# Redesigning a minibinder against endoribonuclease YbeY

The target was endoribonuclease YbeY from the Patescibacteria group.

Target sequence: MRIEFYYLPKSINLDFLKKVIGIVLREEKKIDSEINVIFLSKRQIEKLNFNYRKKQESTDVLSFKADNQFSTEDRNYLGELVVCFPYIKDNAKQFEQSLKKELASVLIHGVLHLLGYNHEIRGKDSKIMMAKQEKYLLII

Starting minibinder: NKSEDIMFALWLAYFRAVKSGKKFTIKSKEEAKLGKKAIDIIYKSVKEDKEQSEEFIKDAKELRDKFNEVLKEKGIKLN

This is the structural model for those sequences.
Amino acid sequence: MRIEFYYLPKSINLDFLKKVIGIVLREEKKIDSEINVIFLSKRQIEKLNFNYRKKQESTDVLSFKADNQFSTEDRNYLGELVVCFPYIKDNAKQFEQSLKKELASVLIHGVLHLLGYNHEIRGKDSKIMMAKQEKYLLII
Amino acid sequence: NKSEDIMFALWLAYFRAVKSGKKFTIKSKEEAKLGKKAIDIIYKSVKEDKEQSEEFIKDAKELRDKFNEVLKEKGIKLN
């Protein structure tokens, strides 16, 4: 697997992030996948994502699936995760959850989205995604 | 309305191109306007953030410079 992290906050443990994403990719039989993880500030995400948030993704992580129509050189490239660490910190504090657990939950959710699972109410795929998220969070 | 919906996607596409060493493709003047807006938003935010990493400051500047270079090569003026 190739997981590139950009602009990672110094307080975050890189090995933990790799472990979380690695567990999801291994369990989904996608161990050869490539993902870019990009940390942006709250302001940066809000200014770029003014209307994008209305598409039912959380503001702490956004998933941008790779365009795989005609790109053969990126067959293993799943896409990007854009992570807002300040929102993750706020949510962990608000819900009295550990920061480590909240970050893991957010990353598992994002990777499942990149793999094509959908949180929308369009049937059993939503239930499958939620069950997988709970399963993988317990393994960590 | 829809122009705001694609700014994030454009910024990511340009970011990906720079990181992979690929050249930008700017398909229209309309895309160039939105792309420049997205790039300038991030560039200003990064430049004004005292806690911003040196890596991101460097990357944001590089992306803005390369985007402007492509505009000049294609003769696109946005003023």

Every structure and every shift in binding described here was predicted by computation, and none was measured.

Candidate 1. With K19W, predicted binding was far weaker than for the starting design, our initial template. Lys19, on the binder's first helix, had rested against the target's Tyr6, but with tryptophan there the binder could no longer be placed reliably. Perhaps a broad, rigid ring did not fit where a flexible chain had lain. The template stayed.

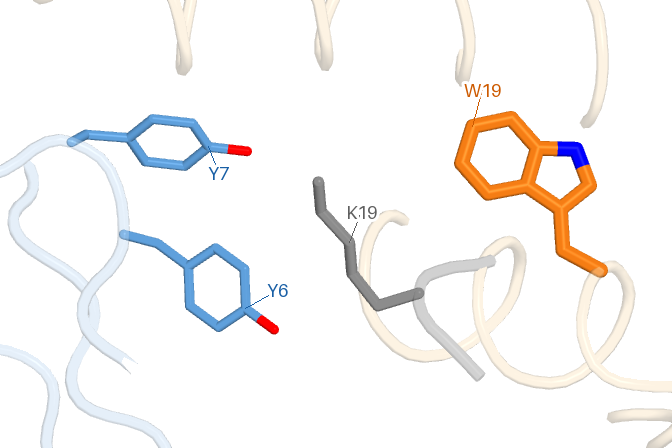
K19W laid onto the template's pose near target Tyr6 and Tyr7, with the old side chain gray, the new one orange and target residues blue. Only one of the repeated predictions is pictured each time, with dashes for its possible hydrogen bonds; the text counts only contacts that most of the models share.

Candidate 2. K19W/D59A came out far behind in the prediction and was dropped. Asp59, on the binder's third helix, had lain against target Tyr7 and hydrogen-bonded to it, a bond that alanine's side chain cannot make. Again no trustworthy pose emerged. Since K19W had done as much alone, we could not tell what losing the aspartate cost.

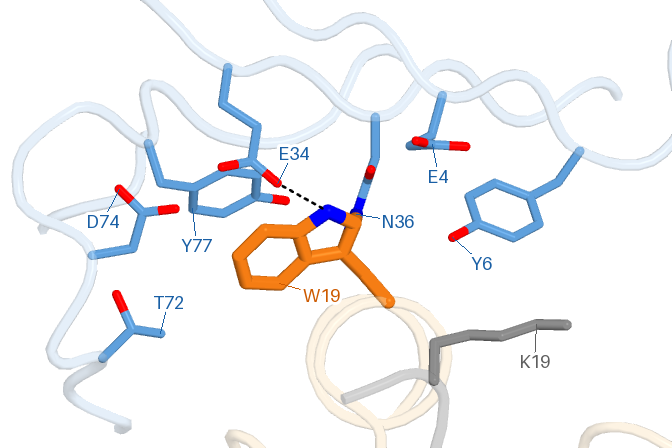
K19W with nearby target residues, including Tyr6, Glu34, Asn36 and Tyr77.

Candidate 3. L12E/R16N greatly reduced predicted binding, so the template stood. On the binder's first helix, Leu12 had nestled against target Phe64, Glu80 and Val82, while Arg16 had leaned on Tyr77 and formed a salt bridge with Glu80. The new pose was uncertain. Adding a negative charge near Glu80 while removing its positive partner was plausibly unfavorable, though neither change was tested alone.

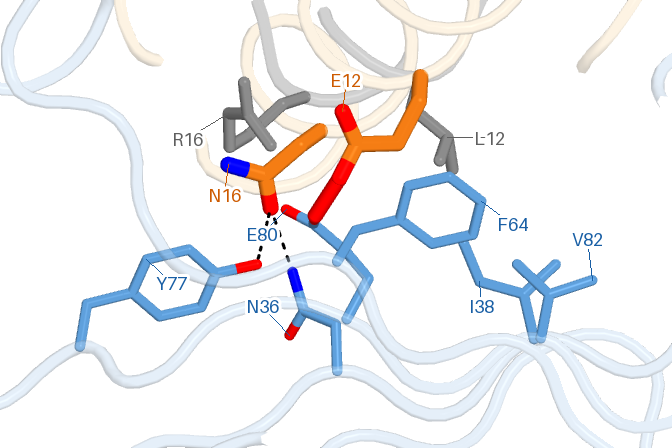
L12E and R16N with target Ile38, Phe64, Tyr77, Glu80 and Val82.

Candidate 4. K22R was superior by the score and became the template. In a binder loop, Lys22 had only grazed target Glu73 and Asp74, and arginine brushed those and Phe70 just as lightly. Elsewhere, the backbone hydrogen bond from binder Asn1 to target Asn51 disappeared. Arginine's broad, positive tip may suit this acidic stretch, but the contacts did not really explain the gain.

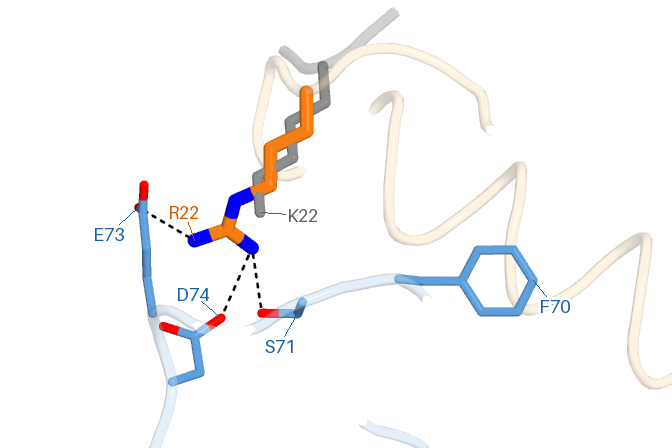
K22R beside target Phe70, Ser71, Glu73 and Asp74.

Candidate 5. Predicted binding was stronger with F15H, which was carried forward. Phe15, on the binder's first helix, had sat against target Tyr6, Tyr7 and Ile38. Histidine kept that packing and added a hydrogen bond to Tyr7, although binder Trp11 lost touch with target Leu48. The likely advantage was a ring that could both pack against a tyrosine and bond with it.

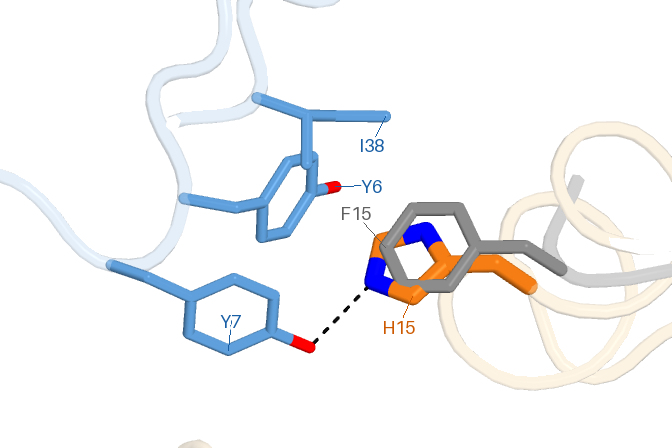
F15H with target Tyr6, Tyr7 and Ile38.

Candidate 6. E4S left predicted binding essentially unchanged and was not kept. Near the start of the binder's first helix, Glu4 had touched target Phe50. The shorter serine met Asn49 instead, and binder Met7 came away from target Leu48. This position apparently needed neither glutamate's length nor its charge.

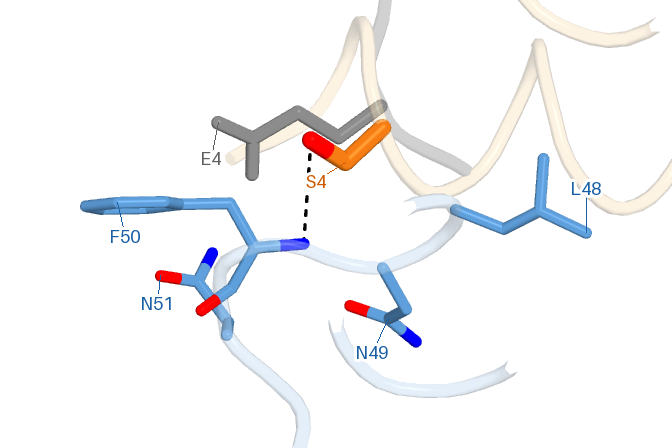
E4S beside target Leu48, Asn49, Phe50 and Asn51.

Candidate 7. F56L came out about level in the prediction, and the template stayed. Phe56, on the binder's third helix, had reached target Tyr7 and Leu40, whereas leucine reached only Tyr7. Binder Glu48 gained a salt bridge with target Arg43, and binder Ser53 settled against Tyr7. Meanwhile, binder Glu4 left target Phe50, and binder Gln52 lost its hydrogen bond to target Gln44. These gains and losses may have canceled.

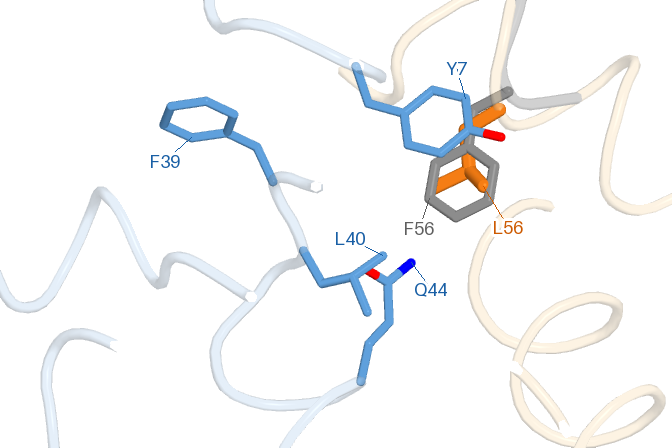
F56L with target Tyr7, Phe39, Leu40 and Gln44.

Candidate 8. M7W was inferior by the score and was set aside. Met7, on the binder's first helix, had lain against target Leu48, while tryptophan touched Asn51 instead. Trading a nonpolar neighbor for a polar one may have served the large ring poorly. The Leu48 contact had also vanished without penalty in candidate 6, so its loss was probably not the whole explanation.

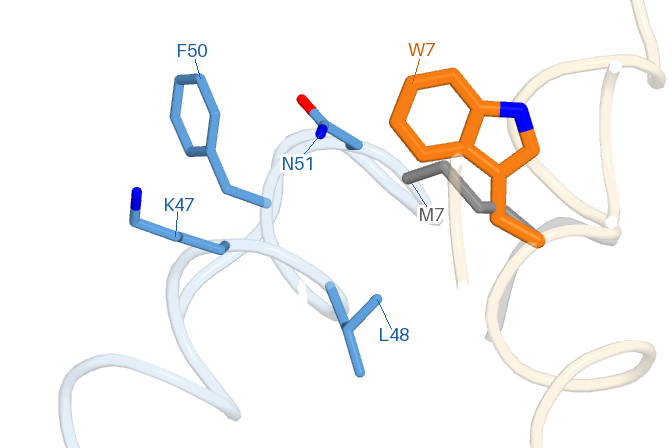
M7W near target Lys47, Leu48, Phe50 and Asn51.

Candidate 9. For L10R/S53Y, predicted binding was much weaker, and neither change was kept. Leu10, on the binder's first helix, had lacked a consistent partner, and arginine now reached target Phe70. In a binder loop, tyrosine pressed against target Tyr7, which Ser53 had only skimmed. Binder Phe56 also gained contact with target Gln44. However, the binder lost the Ser45 hydrogen bond to Gln44, along with the packing of Glu4 on target Phe50 and of Ile41 on target Leu48. The larger side chains may have nudged the binder out of place, but we could not single out either one.

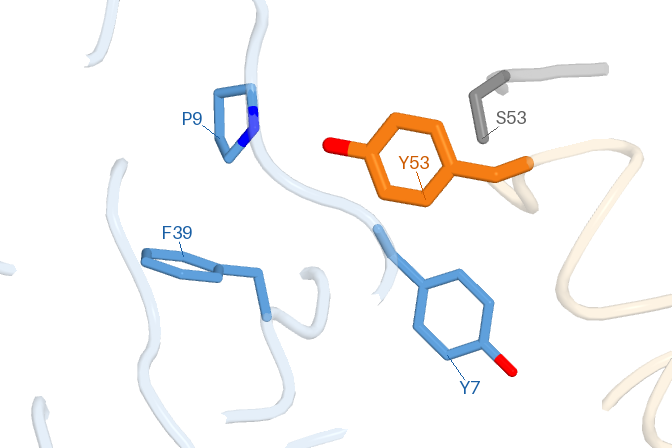
S53Y with target Tyr7, Pro9 and Phe39.

Candidate 10. L12Y fell far behind in the prediction and was discarded. Binder Leu12 had fitted against target Phe64, Glu80 and Val82, and tyrosine left no dependable pose. Together with candidate 3, this suggested that the site favored a compact, nonpolar side chain over a charge or a large ring with a polar tip.

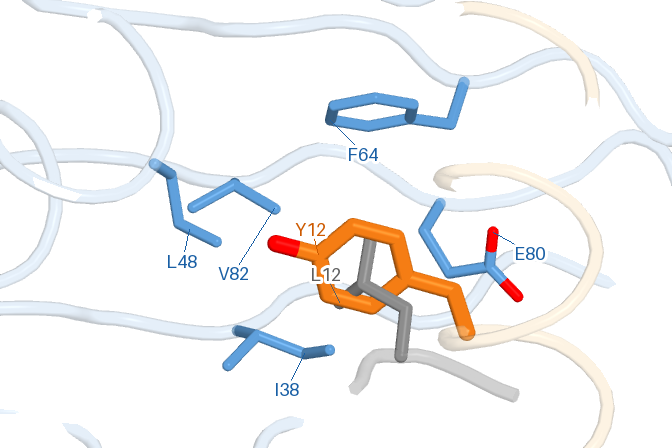
L12Y among target Ile38, Leu48, Phe64, Glu80 and Val82.

Candidate 11. K19M/T25I improved predicted binding and became the template. Methionine preserved binder Lys19's contact with target Tyr6, using a similarly slender but uncharged chain. In the following binder loop, Thr25 had made no lasting contact, whereas isoleucine lay against target Ser71 and Thr72. Binder Ile6 and Ala9 also met target Phe70, and binder Arg16 gained a salt bridge with target Glu34. A closer fit along the target's loop may have helped, but the credit belonged to the two changes together.

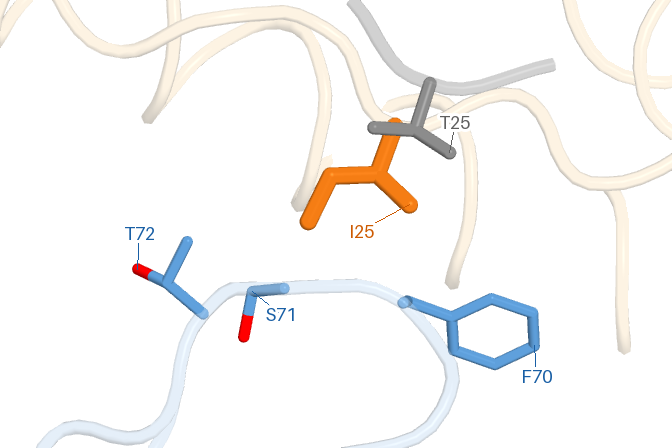
T25I beside target Phe70, Ser71 and Thr72.

Candidate 12. With E4S/F24V, predicted binding was about the same, so the template remained. Binder Ser4 kept the contact that glutamate had made with target Phe50 and added Asn49. In the binder's loop, neither Phe24 nor valine engaged the target consistently. Binder Ile25 slipped from target Ser71, and binder Lys27 from target Gln69, at no evident net cost.

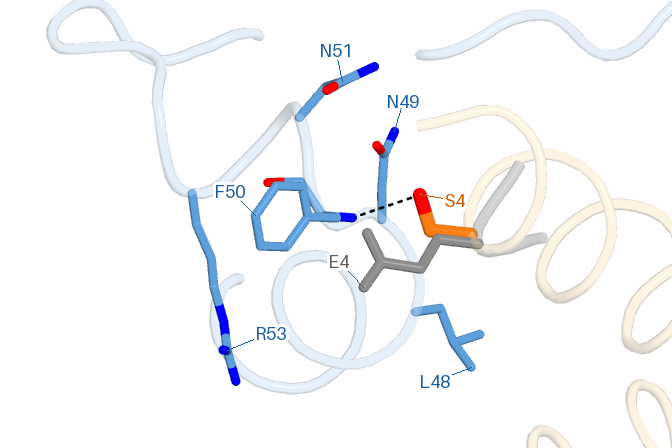
E4S near target Asn49, Phe50, Asn51 and Arg53.

Candidate 13. A60L reduced predicted binding and was not adopted. On the binder's third helix, neither Ala60 nor leucine held any regular contact with the target. Elsewhere, binder Trp11 moved from target Ile38 to Leu40, binder His15 picked up Ile38, and binder Glu48 formed a salt bridge with target Arg43. Binder Ile25 left target Ser71. These shifts gave no clear explanation, though the extra bulk may have disturbed the binder's own packing.

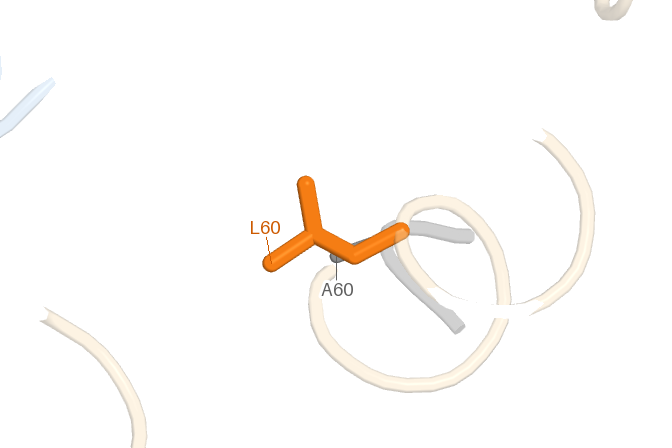
A60L, with no target residue close enough to be drawn.

Candidate 14. F24V alone was roughly tied with the template by the score and was not kept. This binder loop position again had no stable target partner, and binder Ile25 again parted from target Ser71. As in candidate 12, both that contact and the phenylalanine ring seemed dispensable.

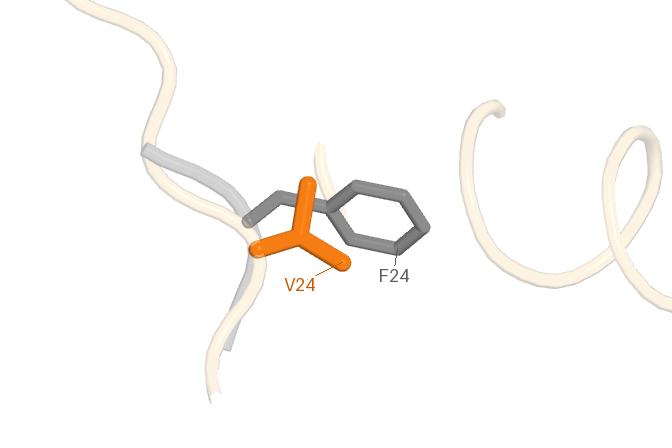
F24V, with no target residue near enough to appear.

Candidate 15. A17N came out behind in the prediction, leaving the template in place. Neither Ala17, on the binder's first helix, nor its replacement touched the target consistently. Yet binder Ile6 lost target Phe70, and binder Trp11 lost target Ile38. Asparagine favors helices less than alanine does, so it may have unsettled the helix carrying those residues.

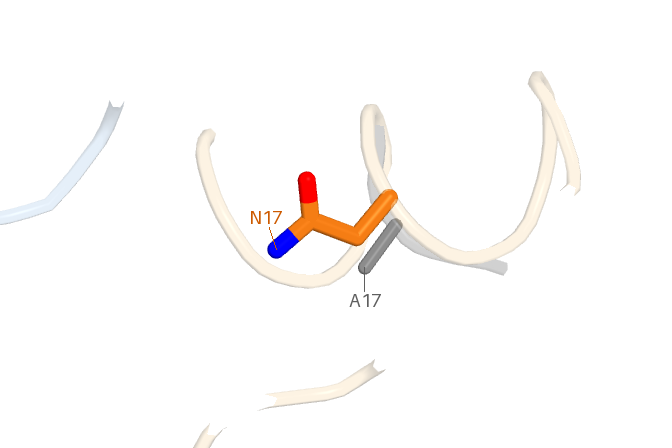
A17N, with no target residue within drawing range.

Candidate 16. Predicted binding was weaker with A17N/S45D, and the template stayed. Binder Asn17 now just brushed target Phe70. On the binder's second helix, aspartate kept Ser45's hydrogen bond to target Gln44 and added salt bridges with Arg43 and Lys47. Binder Asp49 also paired with Arg43, while binder Ile25 left target Ser71. The charges matched well, but they evidently did not make up for A17N, and S45D was never tested alone.

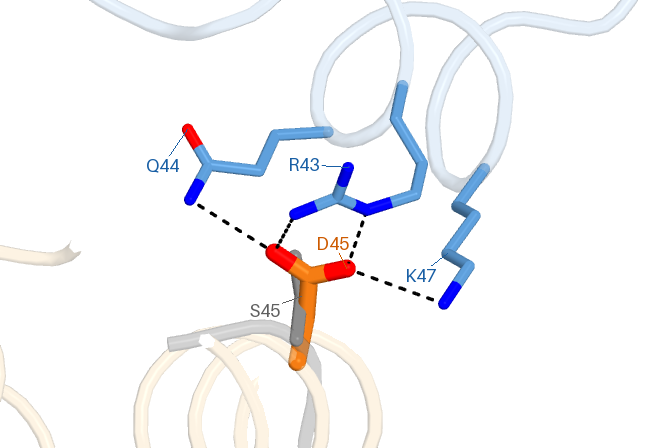
S45D with target Arg43, Gln44 and Lys47.

The best design overall was candidate 11, which carried F15H/K19M/K22R/T25I. It came out far ahead of the starting design in the prediction, and its interface was modelled with confidence.

Final sequence: NKSEDIMFALWLAYHRAVMSGRKFIIKSKEEAKLGKKAIDIIYKSVKEDKEQSEEFIKDAKELRDKFNEVLKEKGIKLN

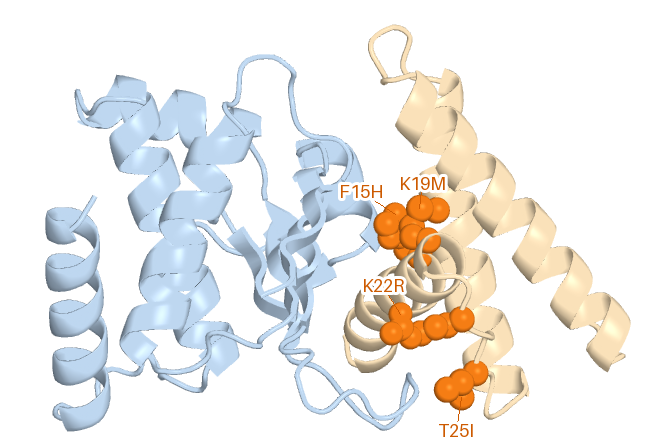
The whole final complex, with the target pale blue, the binder pale orange and the side chains that differ from the start as orange spheres.

So what did this target want? The predictions favored a nonpolar center on the binder's first helix. Phe8, which was never varied, lay among target Leu40, Ile45, Leu48, Leu62, Phe64 and Val82, with the compact Leu12 beside it. At target Tyr6 and Tyr7, they favored a ring able to hydrogen-bond at binder position 15 and a slender chain at 19. Binder Glu55, Phe56 and Asp59 also surrounded Tyr7, with leucine tolerated at 56.

Around that center, the best model placed positive side chains against the target's acids: binder Arg16 paired with Glu34 and Asp74, and Arg22 with Asp74. Binder Ile25 lay on target Ser71 and Thr72, while Ile6, Ala9, Leu10 and Ala13 gave target Phe70 a nonpolar surface. On the second helix, Ile41 and Ile42 covered target Leu48, and Ser45 hydrogen-bonded to target Gln44. Binder positions 4 and 24 tolerated smaller residues.

The predictions disfavored large aromatic replacements at binder positions 7, 12 and 19, and the paired changes L12E/R16N and L10R/S53Y. They also favored keeping alanine at 17 and 60, even though neither made a lasting contact with the target.